Designing a minibinder against a bacterial TIGR04076 family protein

The target is a bacterial TIGR04076 family protein: MPKVRITVLKTTLHQDLVDEVLKNEELKASFGPCLIFKEGETFVSEEWPSKPEGFCERAWPNIQHEVAMVMHGATVPWIEEPGVTITCCNDGLRPVIFKVERIPDVQVP

The starting binder is: GEKRKKEFFKKFEKILEKIAKGEYSEDEIKEILFELLEEAKEVLNLSKEDVEFIKFFINKFQADYKTALHIYIFFYTKYKEQQ

Predicted complex (target, then binder):
């Protein structure tokens, strides 16, 4: 089976929403982007639906469709590069944006 | 030929619109997706491997807009590979 690389493209923070919905000013001031993922970080999925080591348990279910489809050769027609799709976790205040891409050979796990 | 393939995708697109509007139950969506797969087998000449993958995909996930959209994209990929 082809392997899939997942790359953290962006961490985000919707500060306006944080300011509106969090309980107190200390939380609003200290709430930041995702603490689990760093921009540029990569993971390899060798066997769907198994989660790659170190990938966030909460985010993994959010991207399962994309990983499966990319692994099996789907190409999103509005994305320029074949075998690539963009998706995100479902954290409404600070979603992390992922690139999911098929890779032809993985030399070292 | 091409007319049948284009009409298949137009039909699927309308189904996607209805799913997005909440017009179908989960059980109805699942049934519709299996029917679309059977049509796609003939219209797109899908491989046995592709058919089994889509069957597994439909059974793995909740039958909803996200599942349906990914299947549409998969079929569209197969169509474009024939061009």
């Amino acid at each position: 089976m082809p392997k899939v690389r997942i790359t953290v493209l962006k961490t985000t923070l919707h500060q306006d929403l944080v300011d509106e919905v969090l309980k107190n000013e200390e939380l609003k001031a200290s709430f930041g982007p995702c603490l689990i993922f760093k921009e540029g970080e990569t993971f390899v999925s060798e066997e769907w639906p198994s989660k790659p080591e170190g990938f966030c348990e909460r985010a993994w279910p959010n991207i399962q469709h994309e990983v499966a489809m990319v692994m099996h050769g789907a190409t999103v027609p509005w994305i320029e590069e074949p075998g690539v799709t963009i998706t995100c976790c479902n954290d409404g205040l600070r979603p992390v944006i992922f690139k999911v891409e098929r890779i032809p050979d993985v030399q070292v796990p | 030929g091409e007319k049948r393939k284009k009409e298949f995708f137009k039909k699927f697109e309308k189904i996607l619109e209805k799913i997005a509007k909440g017009e179908y139950s989960e059980d109805e969506i699942k049934e519709i997706l299996f029917e679309l797969l059977e049509e796609a087998k003939e219209v797109l000449n899908l491989s046995k491997e592709d058919v089994e993958f889509i069957k597994f995909f439909i059974n793995k996930f909740q039958a909803d807009y996200k599942t349906a959209l990914h299947i549409y994209i998969f079929f569209y990929t197969k169509y474009k590979e024939q061009q």

All structures and binding outcomes described here are computational predictions, and none comes from an assay.

1. T77W ranks far lower than the starting design, which remains the running best. In binder helix 4, Thr77 rests against target Ala74 and hydrogen-bonds to the backbone of target Thr75. The mutant cannot be placed reliably on the target. Tryptophan lacks threonine's hydroxyl and is probably too bulky for a site so close to the target's main chain.

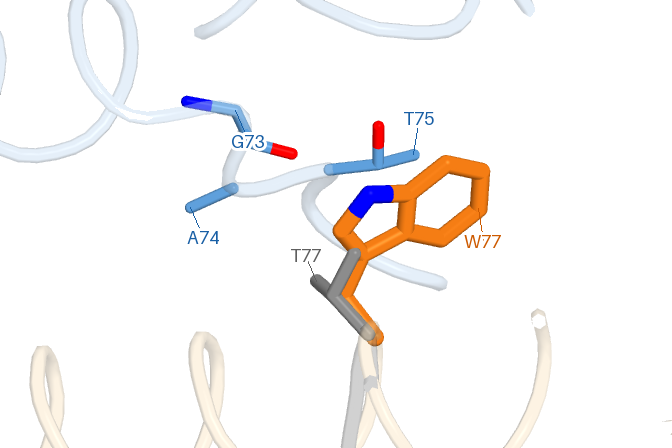
T77W overlaid on the earlier pose, with the old side chain in gray, the new one in orange, and target Gly73, Ala74 and Thr75 in blue. Here and below, any dashes link polar atoms that lie close in one sampled model; the text counts only contacts that most of the models share.

2. Y76E ranks lower than the running best. Binder Tyr76, in helix 4, only grazes target Pro77, yet the glutamate mutant has no dependable binding geometry. So marginal a contact does not explain the drop.

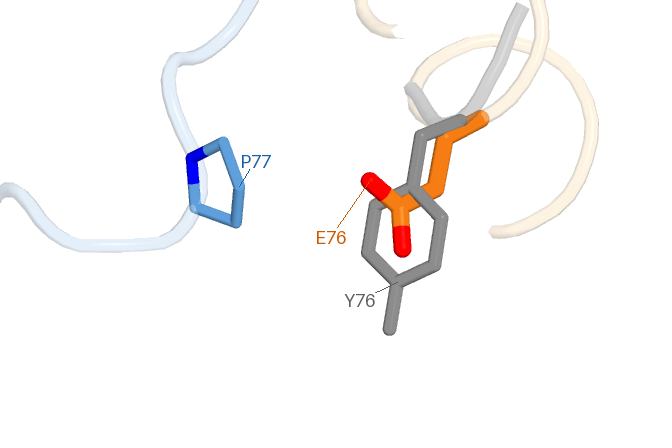
Y76E beside target Pro77.

3. With F74N, the design ranks far lower. Phe74 in binder helix 4 lies against Met69 and His72 of the target helix, and the mutant's placement is uncertain. A small polar amide is likely a poor cover for the nonpolar methionine.

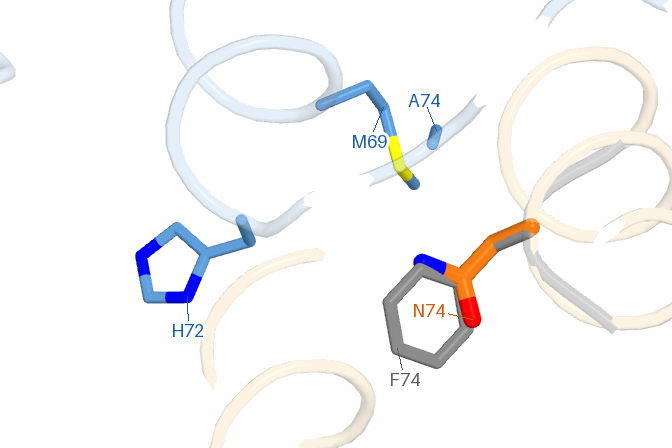
F74N overlaid on the earlier pose, near target Met69, His72 and Ala74.

4. The K66H mutant ranks lower. Lys66, in binder helix 4, forms a salt bridge with target Glu66, hydrogen-bonds to the backbone of target Asn62 and leans on target His65. No trustworthy complex emerges for the mutant. Histidine is shorter and mostly neutral, so it probably cannot match lysine's reach or charge.

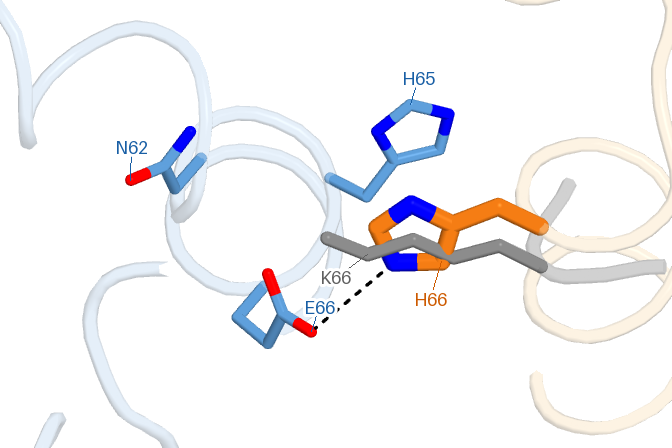
K66H with target Asn62, His65 and Glu66.

5. F53P ranks far lower. From binder helix 3, Phe53 covers target Ala68, Met69 and His72. Proline removes the aromatic ring and also tends to disrupt helices. Either could matter, and without a reliable model of the bound mutant the two cannot be separated.

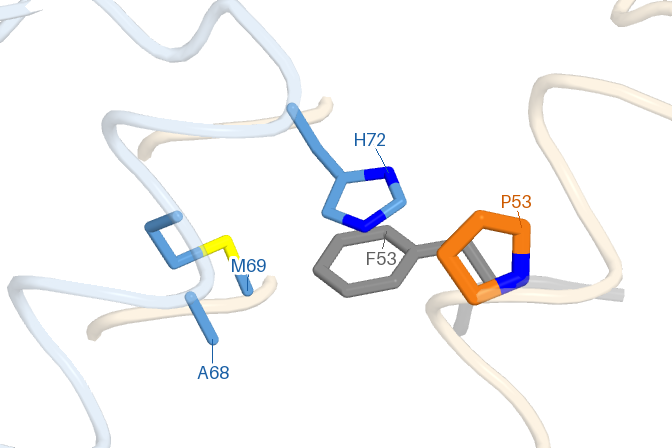
F53P overlaid on the earlier pose, near target Ala68, Met69 and His72.

6. Together, F61R and I73T rank far lower. Phe61, in a binder loop, touches target Trp48, Gln64 and His65, while Ile73 in binder helix 4 meets target Pro77 and Trp78. Both substitutions put polar groups where nonpolar ones met a tryptophan. The mutant's position is unresolved, and neither can be blamed alone.

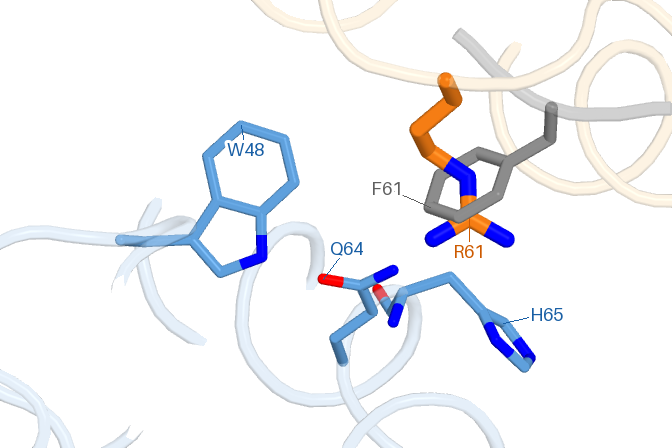
F61R with target Trp48, Gln64 and His65.

7. H70W ranks far higher and becomes the running best. His70, in binder helix 4, contacts target His65, Glu66 and Met69, with a hydrogen bond to that glutamate. Trp70 gives up the bond but keeps those neighbors and also reaches target Ala74, Val76 and Thr85. The larger indole appears to fill a partly nonpolar space between the target's helix, loop and strand, more than repaying the lost bond.

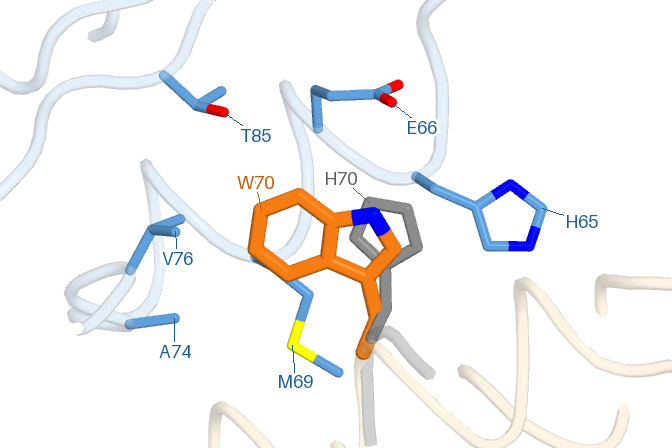
H70W among target His65, Glu66, Met69, Ala74, Val76 and Thr85.

8. Adding F53M and F74I to the Trp70 design gives a mutant that ranks far lower. Both binder phenylalanines bear on target Met69 and His72, and their replacements yield no convincing complex. The new side chains are still hydrophobic, which suggests that ring shape or size matters at one position or both.

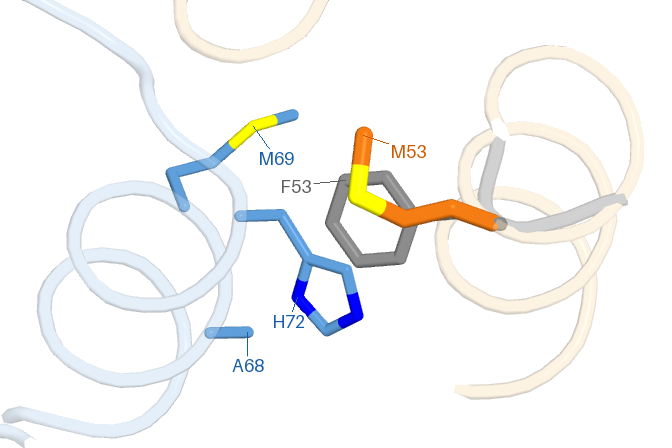
F53M overlaid on the earlier pose, near target Ala68, Met69 and His72.

9. F56M with I73Y ranks about the same and is not carried forward. In binder helix 3, Met56 touches target Trp48 as Phe56 does. Binder Tyr73 keeps target Pro77 and Trp78 and adds Val76, while binder Phe74 picks up target Ala74. Extra contacts need not improve a design: these positions may be tolerant, or their effects may cancel.

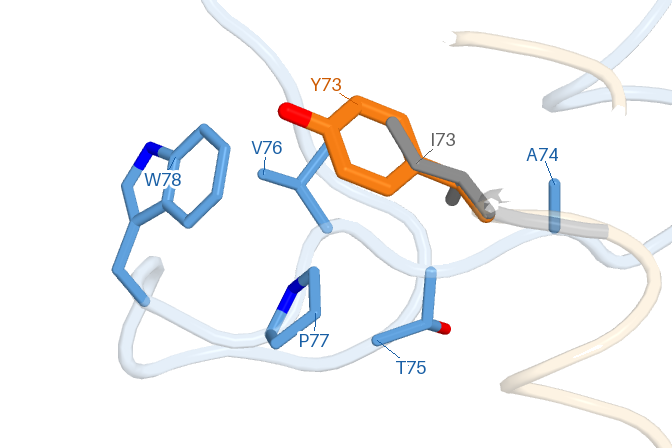
I73Y beside the target stretch from Ala74 to Trp78.

10. The pair K66H and F74I ranks lower. Binder His66 still touches target His65 and hydrogen-bonds to target Glu66, but the salt bridge and the bond to target Asn62 are gone. Binder Ile74 retains target Met69 and His72 and adds Ala74, and binder Asp50 gains a hydrogen bond to target His72. Since K66H also ranks lower alone, losing the lysine plausibly contributes.

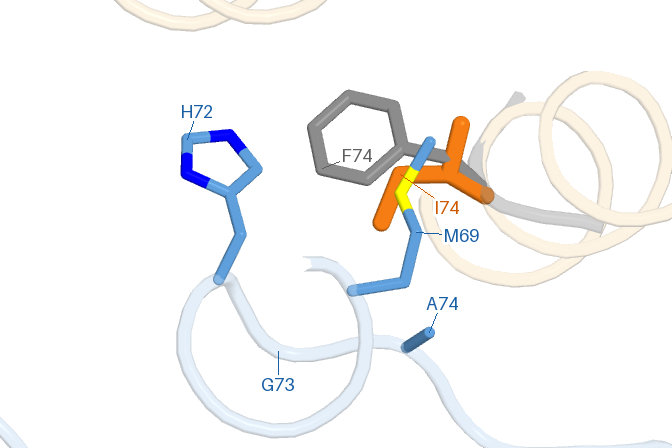
F74I with target Met69, His72, Gly73 and Ala74.

11. F56K and K60Y rank higher, and both join Trp70 in the running best. Beforehand, these binder helix 3 positions contact only target Trp48. Lys56 keeps that contact and adds a hydrogen bond to the tryptophan's backbone. Tyr60 spreads across target Trp48, Pro49 and Gln64, hydrogen-bonding to the glutamine. Binder Phe53 now reaches Trp48 too, while binder Ile73 leaves target Pro77 and Trp78. Fuller engagement of the Trp48 loop probably explains the gain, though neither substitution is tested alone.

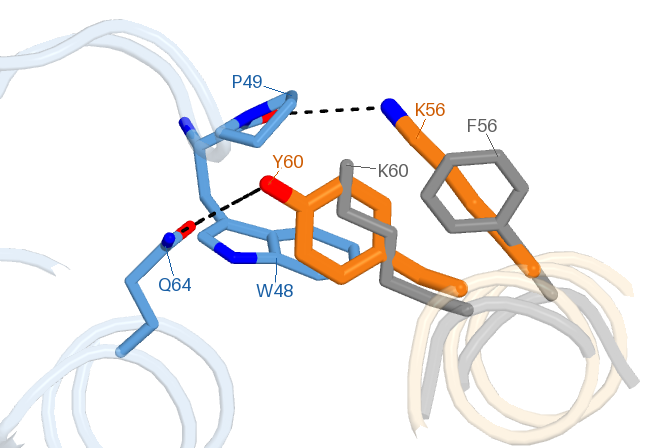
K60Y and F56K with target Trp48, Pro49 and Gln64.

12. F53N combined with F61H ranks far lower. The two binder phenylalanines each touch both target Trp48 and the target helix, and the mutant has no well-defined bound position. Smaller, more polar side chains likely cover this surface poorly, although their separate effects are unknown.

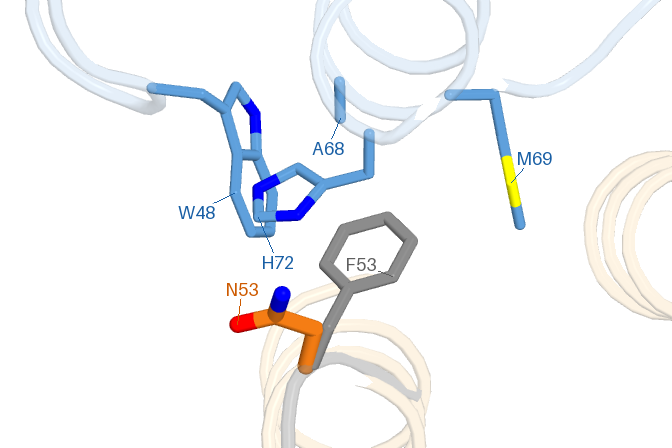
F53N overlaid on the earlier pose, near target Trp48, Ala68, Met69 and His72.

13. The mutant carrying F53V and F74L ranks far lower. Binder Val53 retains only target His72, and binder Leu74 touches only target Ala74, so neither covers target Met69. Binder Phe57 and Phe61 find new neighbors, but the hydrogen bonds from binder Lys56 and Tyr60 disappear. As in mutant 8, aliphatic side chains seem unable to stand in for this pair of rings.

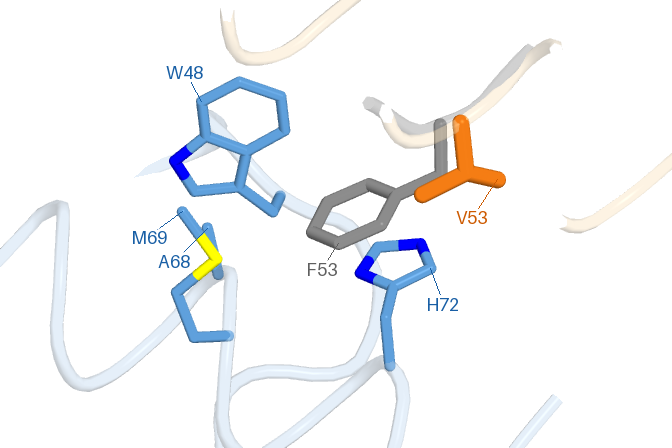
F53V with target Trp48, Ala68, Met69 and His72.

14. F57Y ranks about level with the running best and is not kept. In binder helix 3, either ring sits against target His65, Ala68 and Met69. Tyrosine adds a hydrogen bond to His65, and binder Trp70 gains contact with target Ala74. However, binder Thr67 loses its own bond to His65, and binder Lys66 its bond to target Asn62. The gains and losses may simply balance.

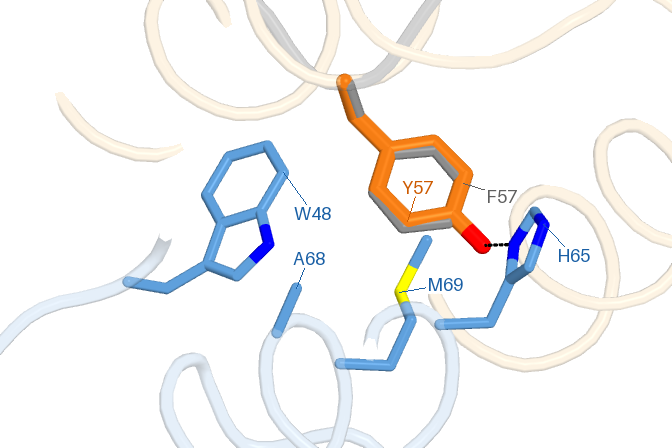
F57Y with target Trp48, His65, Ala68 and Met69.

15. With F57G and F61N, the design ranks far lower. The substitutions remove neighboring binder rings that share target His65 and between them extend to target Trp48 and Met69. No reliable placement is found. Lost nonpolar surface is a likely cause, and glycine may also loosen helix 3.

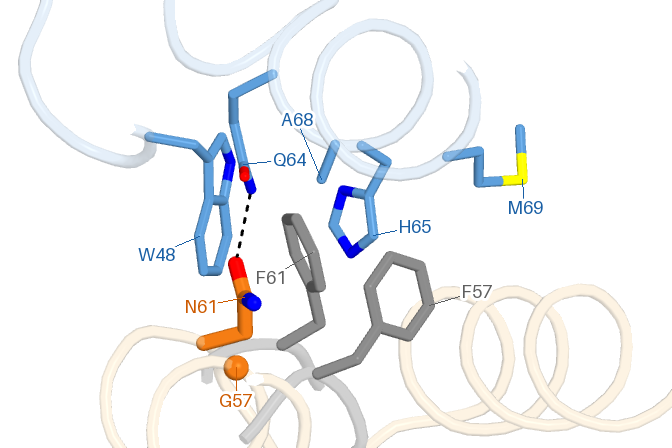
F61N and F57G with target Trp48, Gln64, His65, Ala68 and Met69.

16. F61N paired with W70F ranks far lower. Binder Asn61 hydrogen-bonds to target Gln64 and His65 but no longer touches Trp48, and binder Tyr60 and Thr67 lose their bonds to that same glutamine and histidine. Binder Phe70 stays on the target helix but falls short of target Val76 and Thr85. The new polar bonds apparently cannot offset the reduced packing at the two sites.

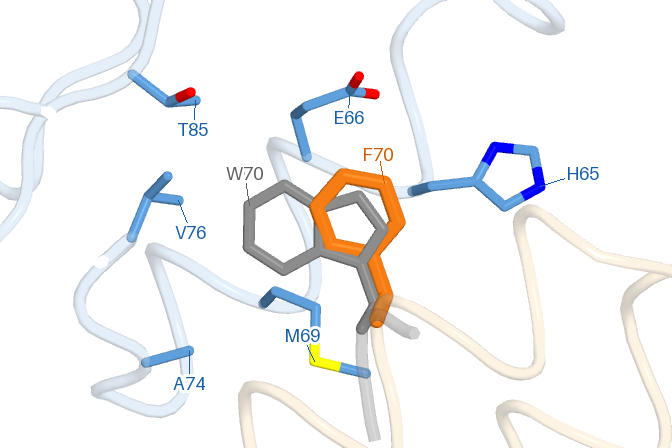
W70F among target His65, Glu66, Met69, Ala74, Val76 and Thr85.

17. On its own, F61R ranks far lower. Binder Arg61 abandons target Trp48, Gln64 and His65 and touches target Pro61 instead. Binder Lys56 and Tyr60 lose their hydrogen bonds, although binder Phe57 and Trp70 gain some contact. This mutant isolates position 61 and suggests that its phenyl ring seats the surrounding interface in a way that a flexible, charged chain cannot.

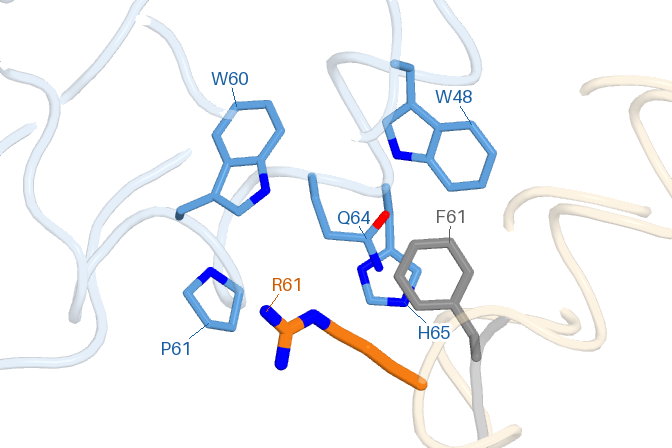
F61R with target Trp48, Trp60, Pro61, Gln64 and His65.

18. F53Y and Y60Q together rank far lower. The mutant's binding geometry is too uncertain to read. A hydroxyl may fit badly where binder Phe53 meets target Trp48, Ala68, Met69 and His72, or glutamine may fail to replace the broad face of binder Tyr60 against target Trp48 and Pro49.

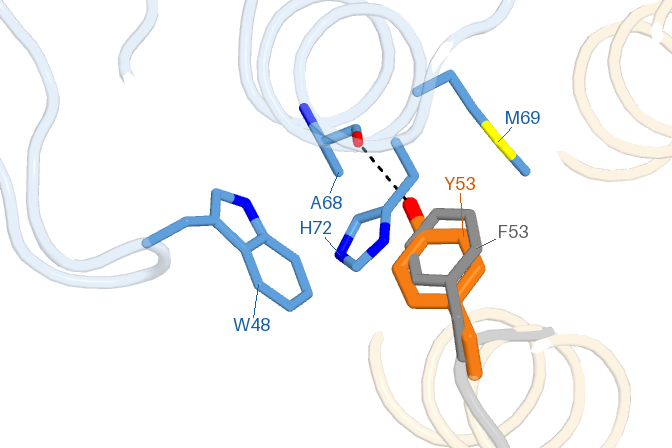
F53Y with target Trp48, Ala68, Met69 and His72.

19. K56Y with Y60L ranks far lower. Both new binder residues touch target Trp48, but the bond to its backbone is lost, along with position 60's hold on target Pro49 and Gln64. Binder Phe53 also leaves Trp48, and binder Lys66 loses its bond to target Asn62. Binder Trp70 and Ile73 regain contacts in the target loop from Ala74 to Trp78, seemingly too little to compensate. Merely touching Trp48 appears insufficient.

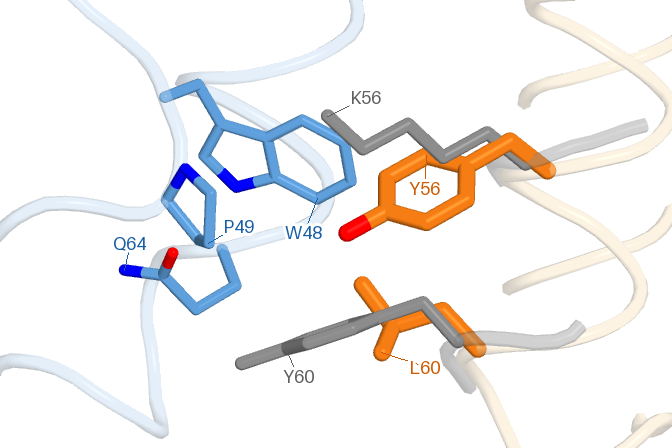
Y60L and K56Y with target Trp48, Pro49 and Gln64.

The best design overall is mutant 11, which carries F56K, K60Y and H70W. It ranks far higher than the start, and its interface is predicted with confidence.

Its sequence is: GEKRKKEFFKKFEKILEKIAKGEYSEDEIKEILFELLEEAKEVLNLSKEDVEFIKKFINYFQADYKTALWIYIFFYTKYKEQQ

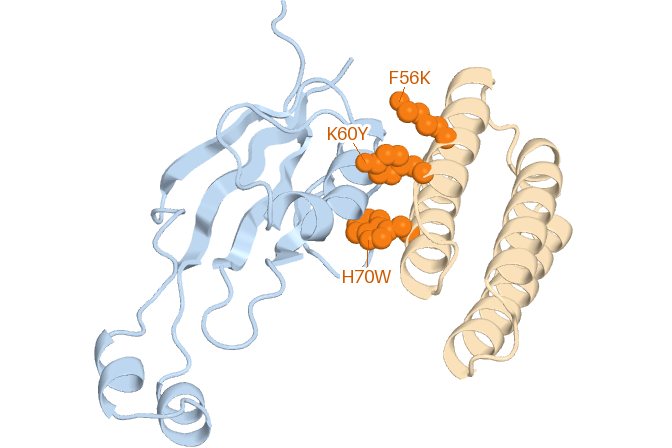
The final complex, with the target in pale blue, the binder in pale orange and the side chains from F56K, K60Y and H70W as orange spheres.

The predictions favor a binder that covers the target helix from Gln64 to His72, and nearby Trp48, with aromatic rings. Tryptophan at binder position 70 gives the clearest gain, reaching past the helix to target Val76 and Thr85. Phenylalanine is favored at binder positions 53, 61 and 74, although many alternatives were tried only in pairs, and position 57 accepts phenylalanine or tyrosine.

Around these rings, the favored side chains combine packing with polar bonds. Binder Lys56 and Tyr60 jointly engage target Trp48, Pro49 and Gln64, and binder Lys66 pairs with target Glu66. Binder Thr67 and Thr77 hydrogen-bond to target His65 and the Thr75 backbone, respectively. Contact from binder position 73 appears dispensable.

For predicted binding, the changes to avoid are replacing the central rings with small or charged side chains, making positions 53 and 74 both aliphatic, putting proline in helix 3, giving up the salt bridge at 66, and placing glutamate at 76 or a bulky ring at 77.